Nanobody design against a Spo0A C-terminal domain

A tyrosine in a surface loop, beside a helix carrying both acidic and small hydrophobic side chains, marked this site. The target was a sporulation initiation factor Spo0A C-terminal domain-containing protein from a Lachnospiraceae bacterium, and the binder was a nanobody. All structures and outcomes here came from computation, with no binding measured.

Target sequence: MEKNYVSELLIKIGINPSYRGYPFLVHIIHHAASDENGPFLTSKALYQNAAAHYHVSPDSIQHSIRTILDTYWGQNNGKYFCNVTGYPNAGPLPPKEFIAVLSDYLRRNPG

Starting nanobody: EVQLVESGGGVVQPGGSLRLSCVASRITVSTTIMAWYRQTPGNQRDWLATIYTRGYTTYADSVKGRFTVSRDNAKNTVYLQMNSLRPEDTALYYCRDSDYGYWGQGTLVTVSS

Structure prediction before any mutation:
């Protein structure tokens, strides 16, 4: 799994790459999608890994990602995410669910 | 703390059906991403199916169309309905939560004539 493929998916669903948390999101989804023996890692482990990599707190990672998602749903009501993945749209997702759904999608749809 | 208890395994003939259960404690399955895996001796655990908090489900190609994951929120239980079983489905089956990554003890399914 290449990071470019993760970024291409995020752009396809309309995530703005200029947000501060965008690199965090790419890193976390790439990590979660790359584990062959566990299709997803726990959300705690993913946040801690990114926090260590970027030298910030796990709460800062989660907050940055939540800000992206809130803005995304506020702008387009999750339309493209739900169309691409098939996930039911019932409002903004928690970061852990968004990450898990996209990681699962990437594992099932290798580029 | 968090406990996941799988049950419902057994011996079944090819073409048969089984329903596995995963009873959770200290987590709420309706607000947790839950998944099923299986493992044969000498191999890594293979992902089979995931159920997301809003009821969305995904499946590995090897089981799509034969296996169905579901849940009963009142019983805090996730199920794996396995139909059209084959000898290659013989394995130890596990459930797993996404919040803490706990594994159950597993339940053995044997498919043989």
């Amino acid at each position: 799994m290449e990071k470019n493929y993760v970024s291409e998916l995020l752009i396809k669903i309309g995530i703005n790459p200029s947000y501060r948390g965008y690199p965090f999101l790419v890193h976390i989804i790439h990590h979660a999608a790359s584990d062959e023996n566990g299709p997803f890692l726990t959300s705690k482990a993913l946040y801690q890994n990114a926090a260590a990599h970027y030298h910030v707190s796990p709460d800062s990672i989660q907050h940055s990602i939540r800000t992206i998602l809130d803005t995304y749903w506020g702008q387009n009501n999750g339309k493209y995410f739900c169309n691409v993945t098939g996930y039911p749209n019932a409002g903004p997702l928690p970061p852990k669910e968004f990450i898990a759904v996209l990681s699962d999608y990437l594992r099932r749809n290798p580029g | 703390e968090v406990q996941l208890v799988e049950s419902g395994g057994g011996v079944v003939q090819p073409g048969g059906s089984l329903r596995l259960s995963c009873v959770a404690s200290r987590i709420t399955v309706s607000t947790t991403i839950m998944a099923w895996y299986r493992q044969t001796p000498g191999n890594q655990r293979d992902w089979l199916a995931t159920i997301y908090t809003r009821g969305y489900t995904t499946y590995a190609d090897s089981v799509k169309g034969r296996f169905t994951v579901s849940r009963d929120n009142a019983k805090n239980t996730v199920y794996l309905q396995m139909n059209s079983l084959r000898p290659e489905d013989t394995a130890l089956y596990y459930c797993r939560d996404s919040d803490y990554g706990y594994w159950g003890q597993g339940t053995l399914v044997t498919v043989s004539s």

Numbering runs sequentially along each chain and follows no antibody scheme. Initially, the binder's CDR2 lay against that tyrosine, target Y87, and the helix bearing target E97, A100, V101 and D104. Its framework approached target P39 and F40, and CDR3 reached target K96. Each step modified the incumbent, the best design up to that point.

1. Y56K and T58S altered CDR2. Binder Y56 had lain along target G86, Y87 and P88 and hydrogen-bonded to the T85 backbone, while binder T58 touched target D104 and R108. The pair scored above the start and became the incumbent. K56 still rested on target G86 and Y87, and S58 kept a hydrogen bond to target D104. Binder T53 and R54 gained backbone hydrogen bonds to target Y87 and binder R45 met target F40, although binder Y52 lost its hydrogen bonds. CDR2 may have settled better against the loop, but neither substitution was tested alone.

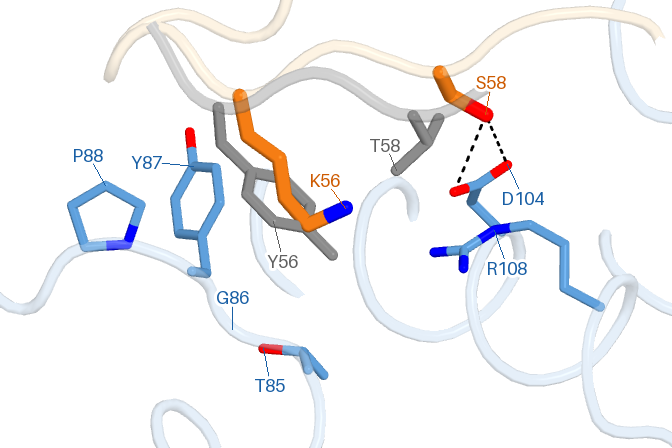
Y56K and T58S near target T85–P88, D104 and R108, with old side chains gray, new ones orange and target residues blue. Throughout, dashed lines are the polar contacts of just the one model drawn; a bond that most other predictions lack is treated as absent in the text.

2. S98E and D99T changed CDR3, where the binder backbone paired with that of target S43 and K44, and binder D99 formed a salt bridge with target K96. The variant scored far below the incumbent, and no reliable pose emerged. A longer side chain followed by a branched one may have disturbed the backbone pairing.

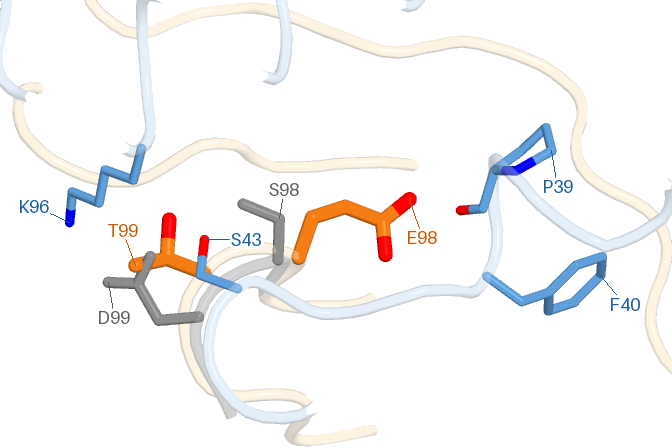
S98E and D99T, overlaid on the earlier pose, near target F40, S43 and K96.

3. R54K and S58G came next, in CDR2. Binder R54 had stretched across the target's Y87–L93 loop, hydrogen-bonding to the backbone of P88, G91 and P92; binder S58 bonded to target D104. This design scored far below the incumbent and could not be placed confidently. Lysine keeps the charge but lacks arginine's broad array of donors, and glycine has no hydroxyl, so either loss could have mattered.

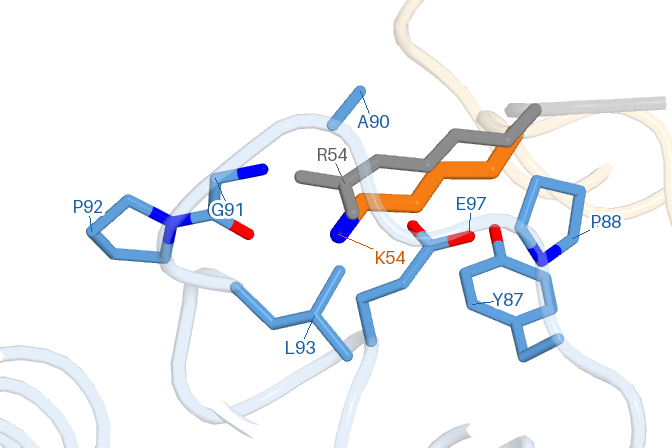
R54K, overlaid on the earlier pose, beside target Y87, P88 and A90–L93.

4. R96T and Y100T replaced the CDR3 arginine bonded to the target F40 backbone and the tyrosine resting on target K44. The result scored well below the incumbent. Neither threonine made a lasting contact, and binder D99 lost its backbone bond to target K44. The shorter side chains probably left CDR3 poorly anchored.

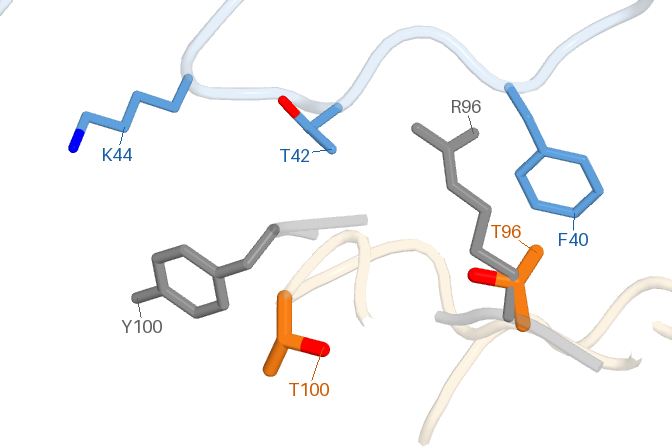
R96T and Y100T near target F40, T42 and K44.

5. Y52H exchanged the CDR2 ring that sat against target Y87, A100 and V101. Histidine scored far below tyrosine, leaving the pose uncertain. A smaller, more polar ring seemed a poor match for this hydrophobic patch.

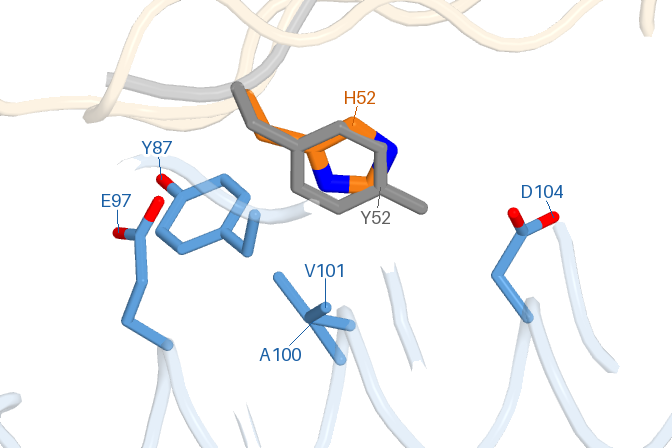
Y52H, overlaid on the earlier pose, near target Y87, A100 and V101.

6. I33T in CDR1 was combined with D99L in CDR3. Binder I33 had leaned on target E97, and binder D99 engaged target K44 and K96. Scoring far below the incumbent, the variant docked differently, with T33 bonded to target D70 and L99 against target R66. Swapping polar and nonpolar character at both positions may have undermined the original fit.

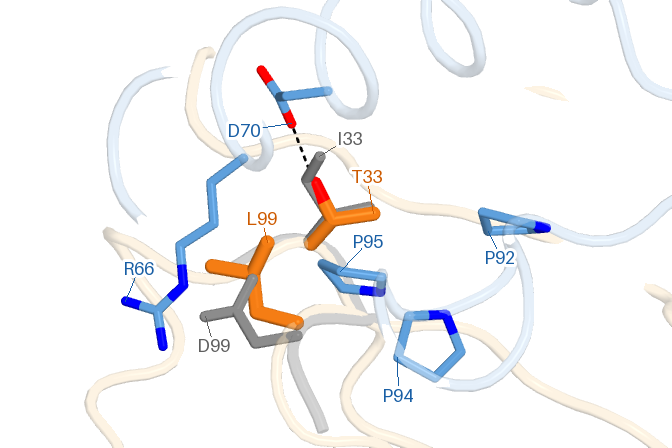
I33T and D99L, with the binders superposed, near target R66 and D70.

7. Y52F removed only the hydroxyl from the binder ring facing target Y87, A100 and V101. It scored above the incumbent and was carried forward. F52 kept those contacts and also touched target D104. The hydroxyl had made no hydrogen bond to the target since step 1, so removing it plausibly avoided burying an unpaired polar group.

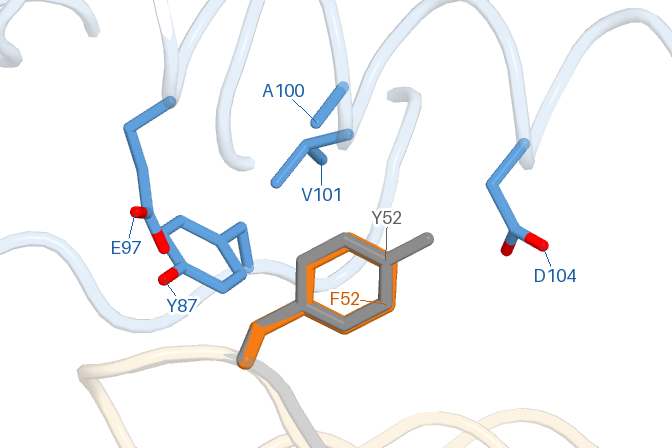
Y52F among target Y87, A100, V101 and D104.

8. T53A and D99R changed two polar contacts. In CDR2, binder T53 had hydrogen-bonded to target Y87 and E97, while binder D99 paired with target K96. The combination scored far below the incumbent. The nanobody shifted to another pose, where A53 had no stable partner and R99 formed a salt bridge with target D70, close to the like charge of target R66. Losing the hydroxyl or presenting a positive charge to target K96 could have displaced it.

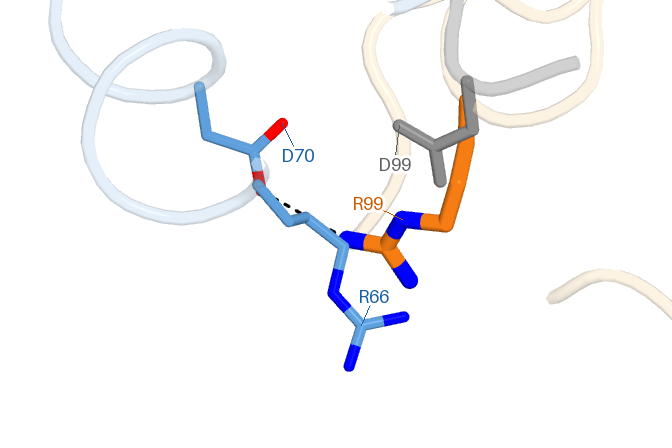
D99R, with the binders superposed, near target R66 and D70.

9. K56Y restored the original tyrosine where the binder touched target G86 and Y87, and D99S shortened the partner of target K96. Together they scored well below the incumbent. Y56 reached only target Y87, and S99 merely grazed target K96. Several binder residues gained contact with target F40, but binder R45 lost it and binder T53 lost its backbone bond to target Y87, suggesting a less favorable seating.

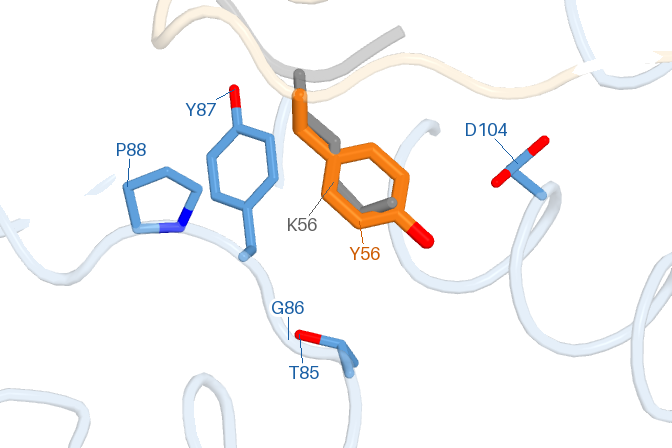
K56Y beside target T85–P88 and D104.

10. D99V and Y100G altered the CDR3 aspartate engaging target K44 and K96 and the neighboring tyrosine, which now only brushed target T42 and K44. The design scored far below the incumbent, without a dependable pose. Valine removed a polar side chain, and glycine may have made the loop too flexible.

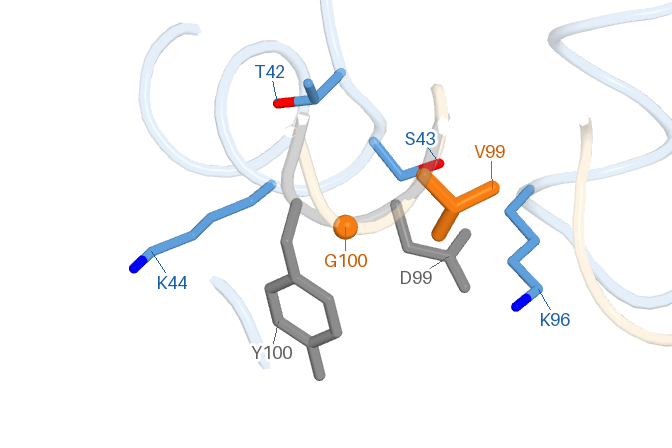
D99V and Y100G, overlaid on the earlier pose, near target T42–K44 and K96.

11. F52Y returned the hydroxyl to the binder ring over target A100 and V101, while R96V replaced the arginine bonded to the target F40 backbone. The pair scored far below the incumbent. Y52 no longer touched target D104; V96 contacted target F40 but could not supply the hydrogen bond. Binder Y37 and R45 also lost contacts with target P39 and F40. Step 7 had already favored phenylalanine, and losing the arginine probably added to the cost.

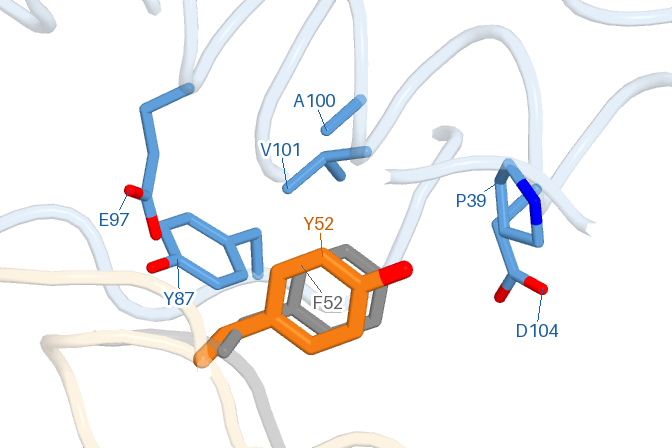
F52Y near target Y87, A100, V101 and D104.

12. S98M enlarged the CDR3 residue whose backbone bonded to that of target S43. It scored far below the incumbent and yielded no trustworthy pose. A backbone contact did not explain this side-chain preference, though this result and the glutamate in step 2 both suggested limited room.

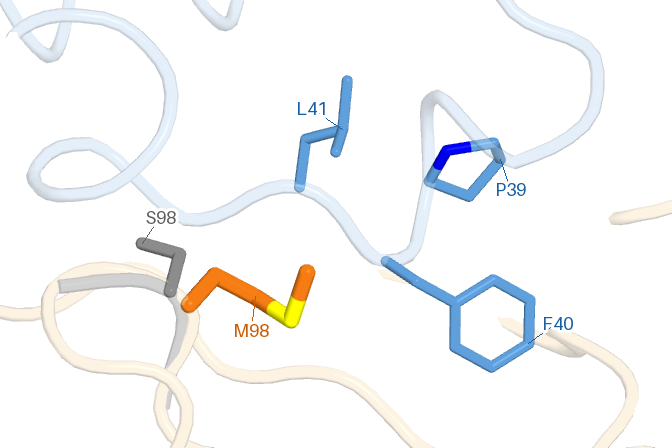
S98M, overlaid on the earlier pose, near target P39, F40 and L41.

13. T32V changed a CDR1 residue with no persistent target contact, and Y100P replaced the CDR3 tyrosine skimming target T42 and K44. This variant scored above the incumbent and took its place. V32 made no steady contact either, and P100 only grazed target T42. However, binder R96 gained a bond to the target P39 backbone, and binder D99 touched target T42 and bonded to the S43 backbone. The D99 salt bridge and the binder S98 backbone bond disappeared. Proline may have stiffened CDR3 in a useful shape, although valine's share remained unknown.

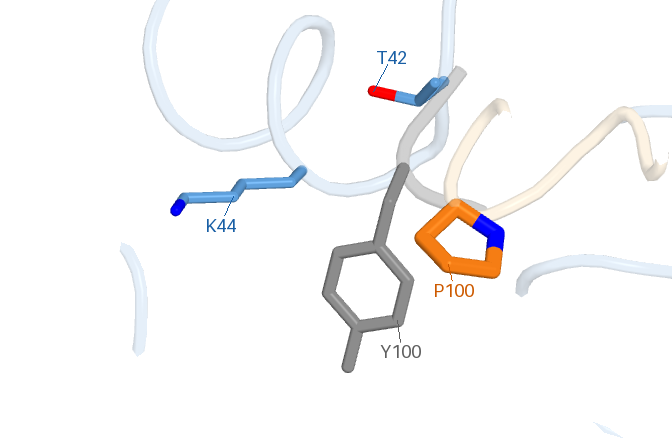
Y100P near target T42 and K44.

14. F52L and Y59M removed aromatic rings from CDR2. Binder F52 had covered the patch around target A100 and V101, and the binder Y59 backbone bonded to target R108. The variant scored far below the incumbent, with no convincing pose. Leucine may have filled the patch poorly, or Y59 may have supported the binder's own structure.

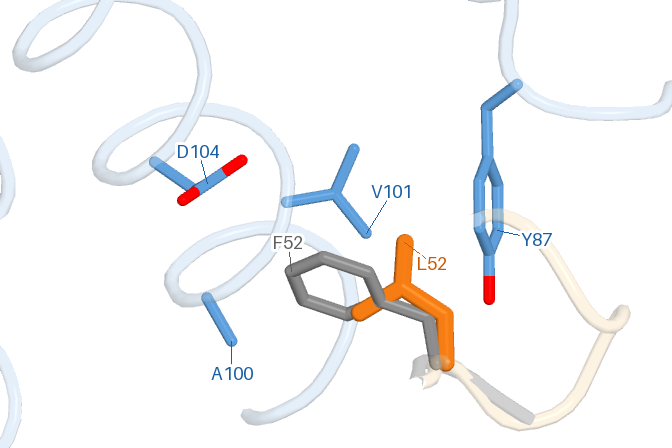
F52L, overlaid on the earlier pose, near target Y87, A100, V101 and D104.

15. T53A, this time alone, trimmed the binder threonine that hydrogen-bonded to target Y87 and E97. Alanine scored well below threonine. It scarcely reached either residue, and a new salt bridge from binder R54 to target E97 did not compensate. The hydroxyl probably helped tie the binder to both loop and helix.

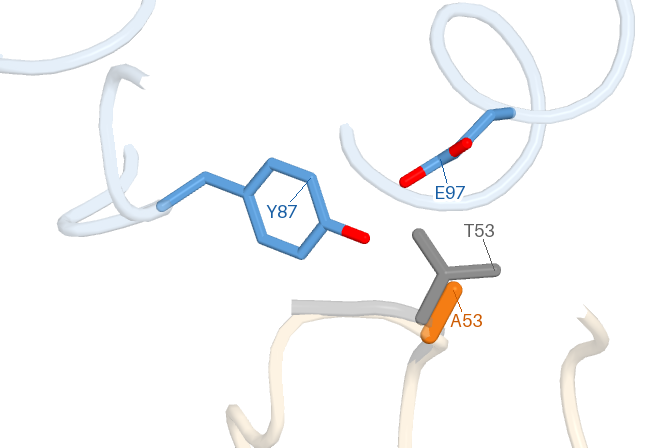
T53A beside target Y87 and E97.

16. I33L reshaped the CDR1 side chain against target E97, and S58P replaced the CDR2 serine bonded to target D104. The design scored far below the incumbent, and its pose was unresolved. Proline removed a hydroxyl and may have distorted the backbone, but leucine could also have contributed.

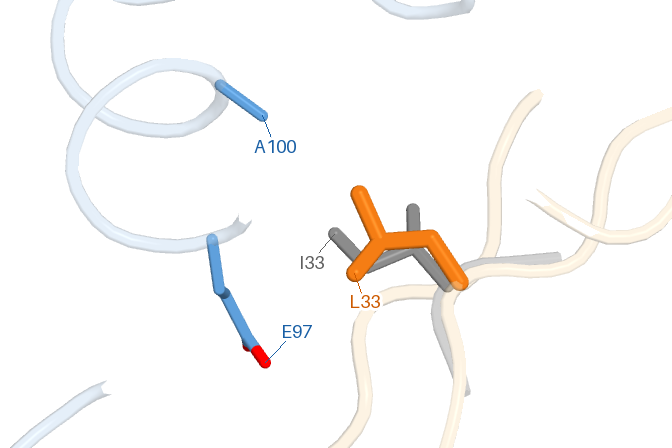
I33L near target E97 and A100.

The best design came from step 13 and carried T32V, Y52F, Y56K, T58S and Y100P. It scored far above the start, with a confidently predicted interface.

Final nanobody: EVQLVESGGGVVQPGGSLRLSCVASRITVSTVIMAWYRQTPGNQRDWLATIFTRGKTSYADSVKGRFTVSRDNAKNTVYLQMNSLRPEDTALYYCRDSDPGYWGQGTLVTVSS

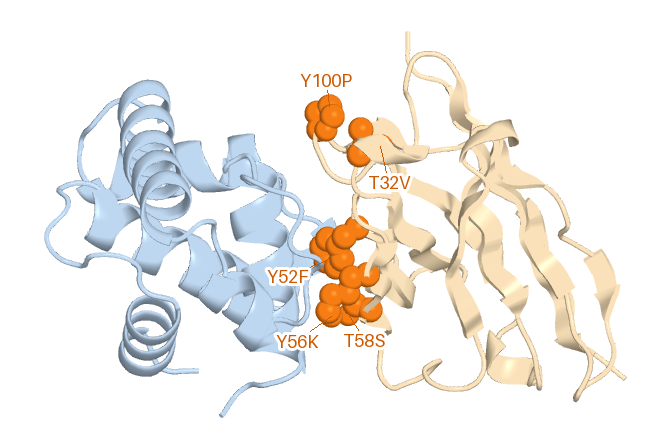
The final complex, with the target pale blue, the binder pale orange and side chains differing from the start as orange spheres.

The predictions favored a CDR2 matched to both loop and helix. The clearest preferences were phenylalanine at binder 52, over target Y87, A100 and V101, and threonine at binder 53, bonding to target Y87 and E97. Evidence from paired substitutions supported arginine at binder 54 for the loop's backbone carbonyls, lysine at 56 alongside target G86 and Y87, serine at 58 for target D104, and isoleucine at 33 against target E97.

Around target P39 and F40, the preferred model used binder Y37, R45, W47 and W103 for packing, with binder R96 donating hydrogen bonds to the backbone. The predictions also favored a small serine at binder 98, proline at 100 alongside valine at 32, and aspartate at 99, which ended up bonded to target S43 and did not need its salt bridge. They argued against a polar ring at binder 52, alanine at 53 and a long side chain at 98. Every replacement of binder R54, R96 or D99 also fared poorly, though always in company with another substitution.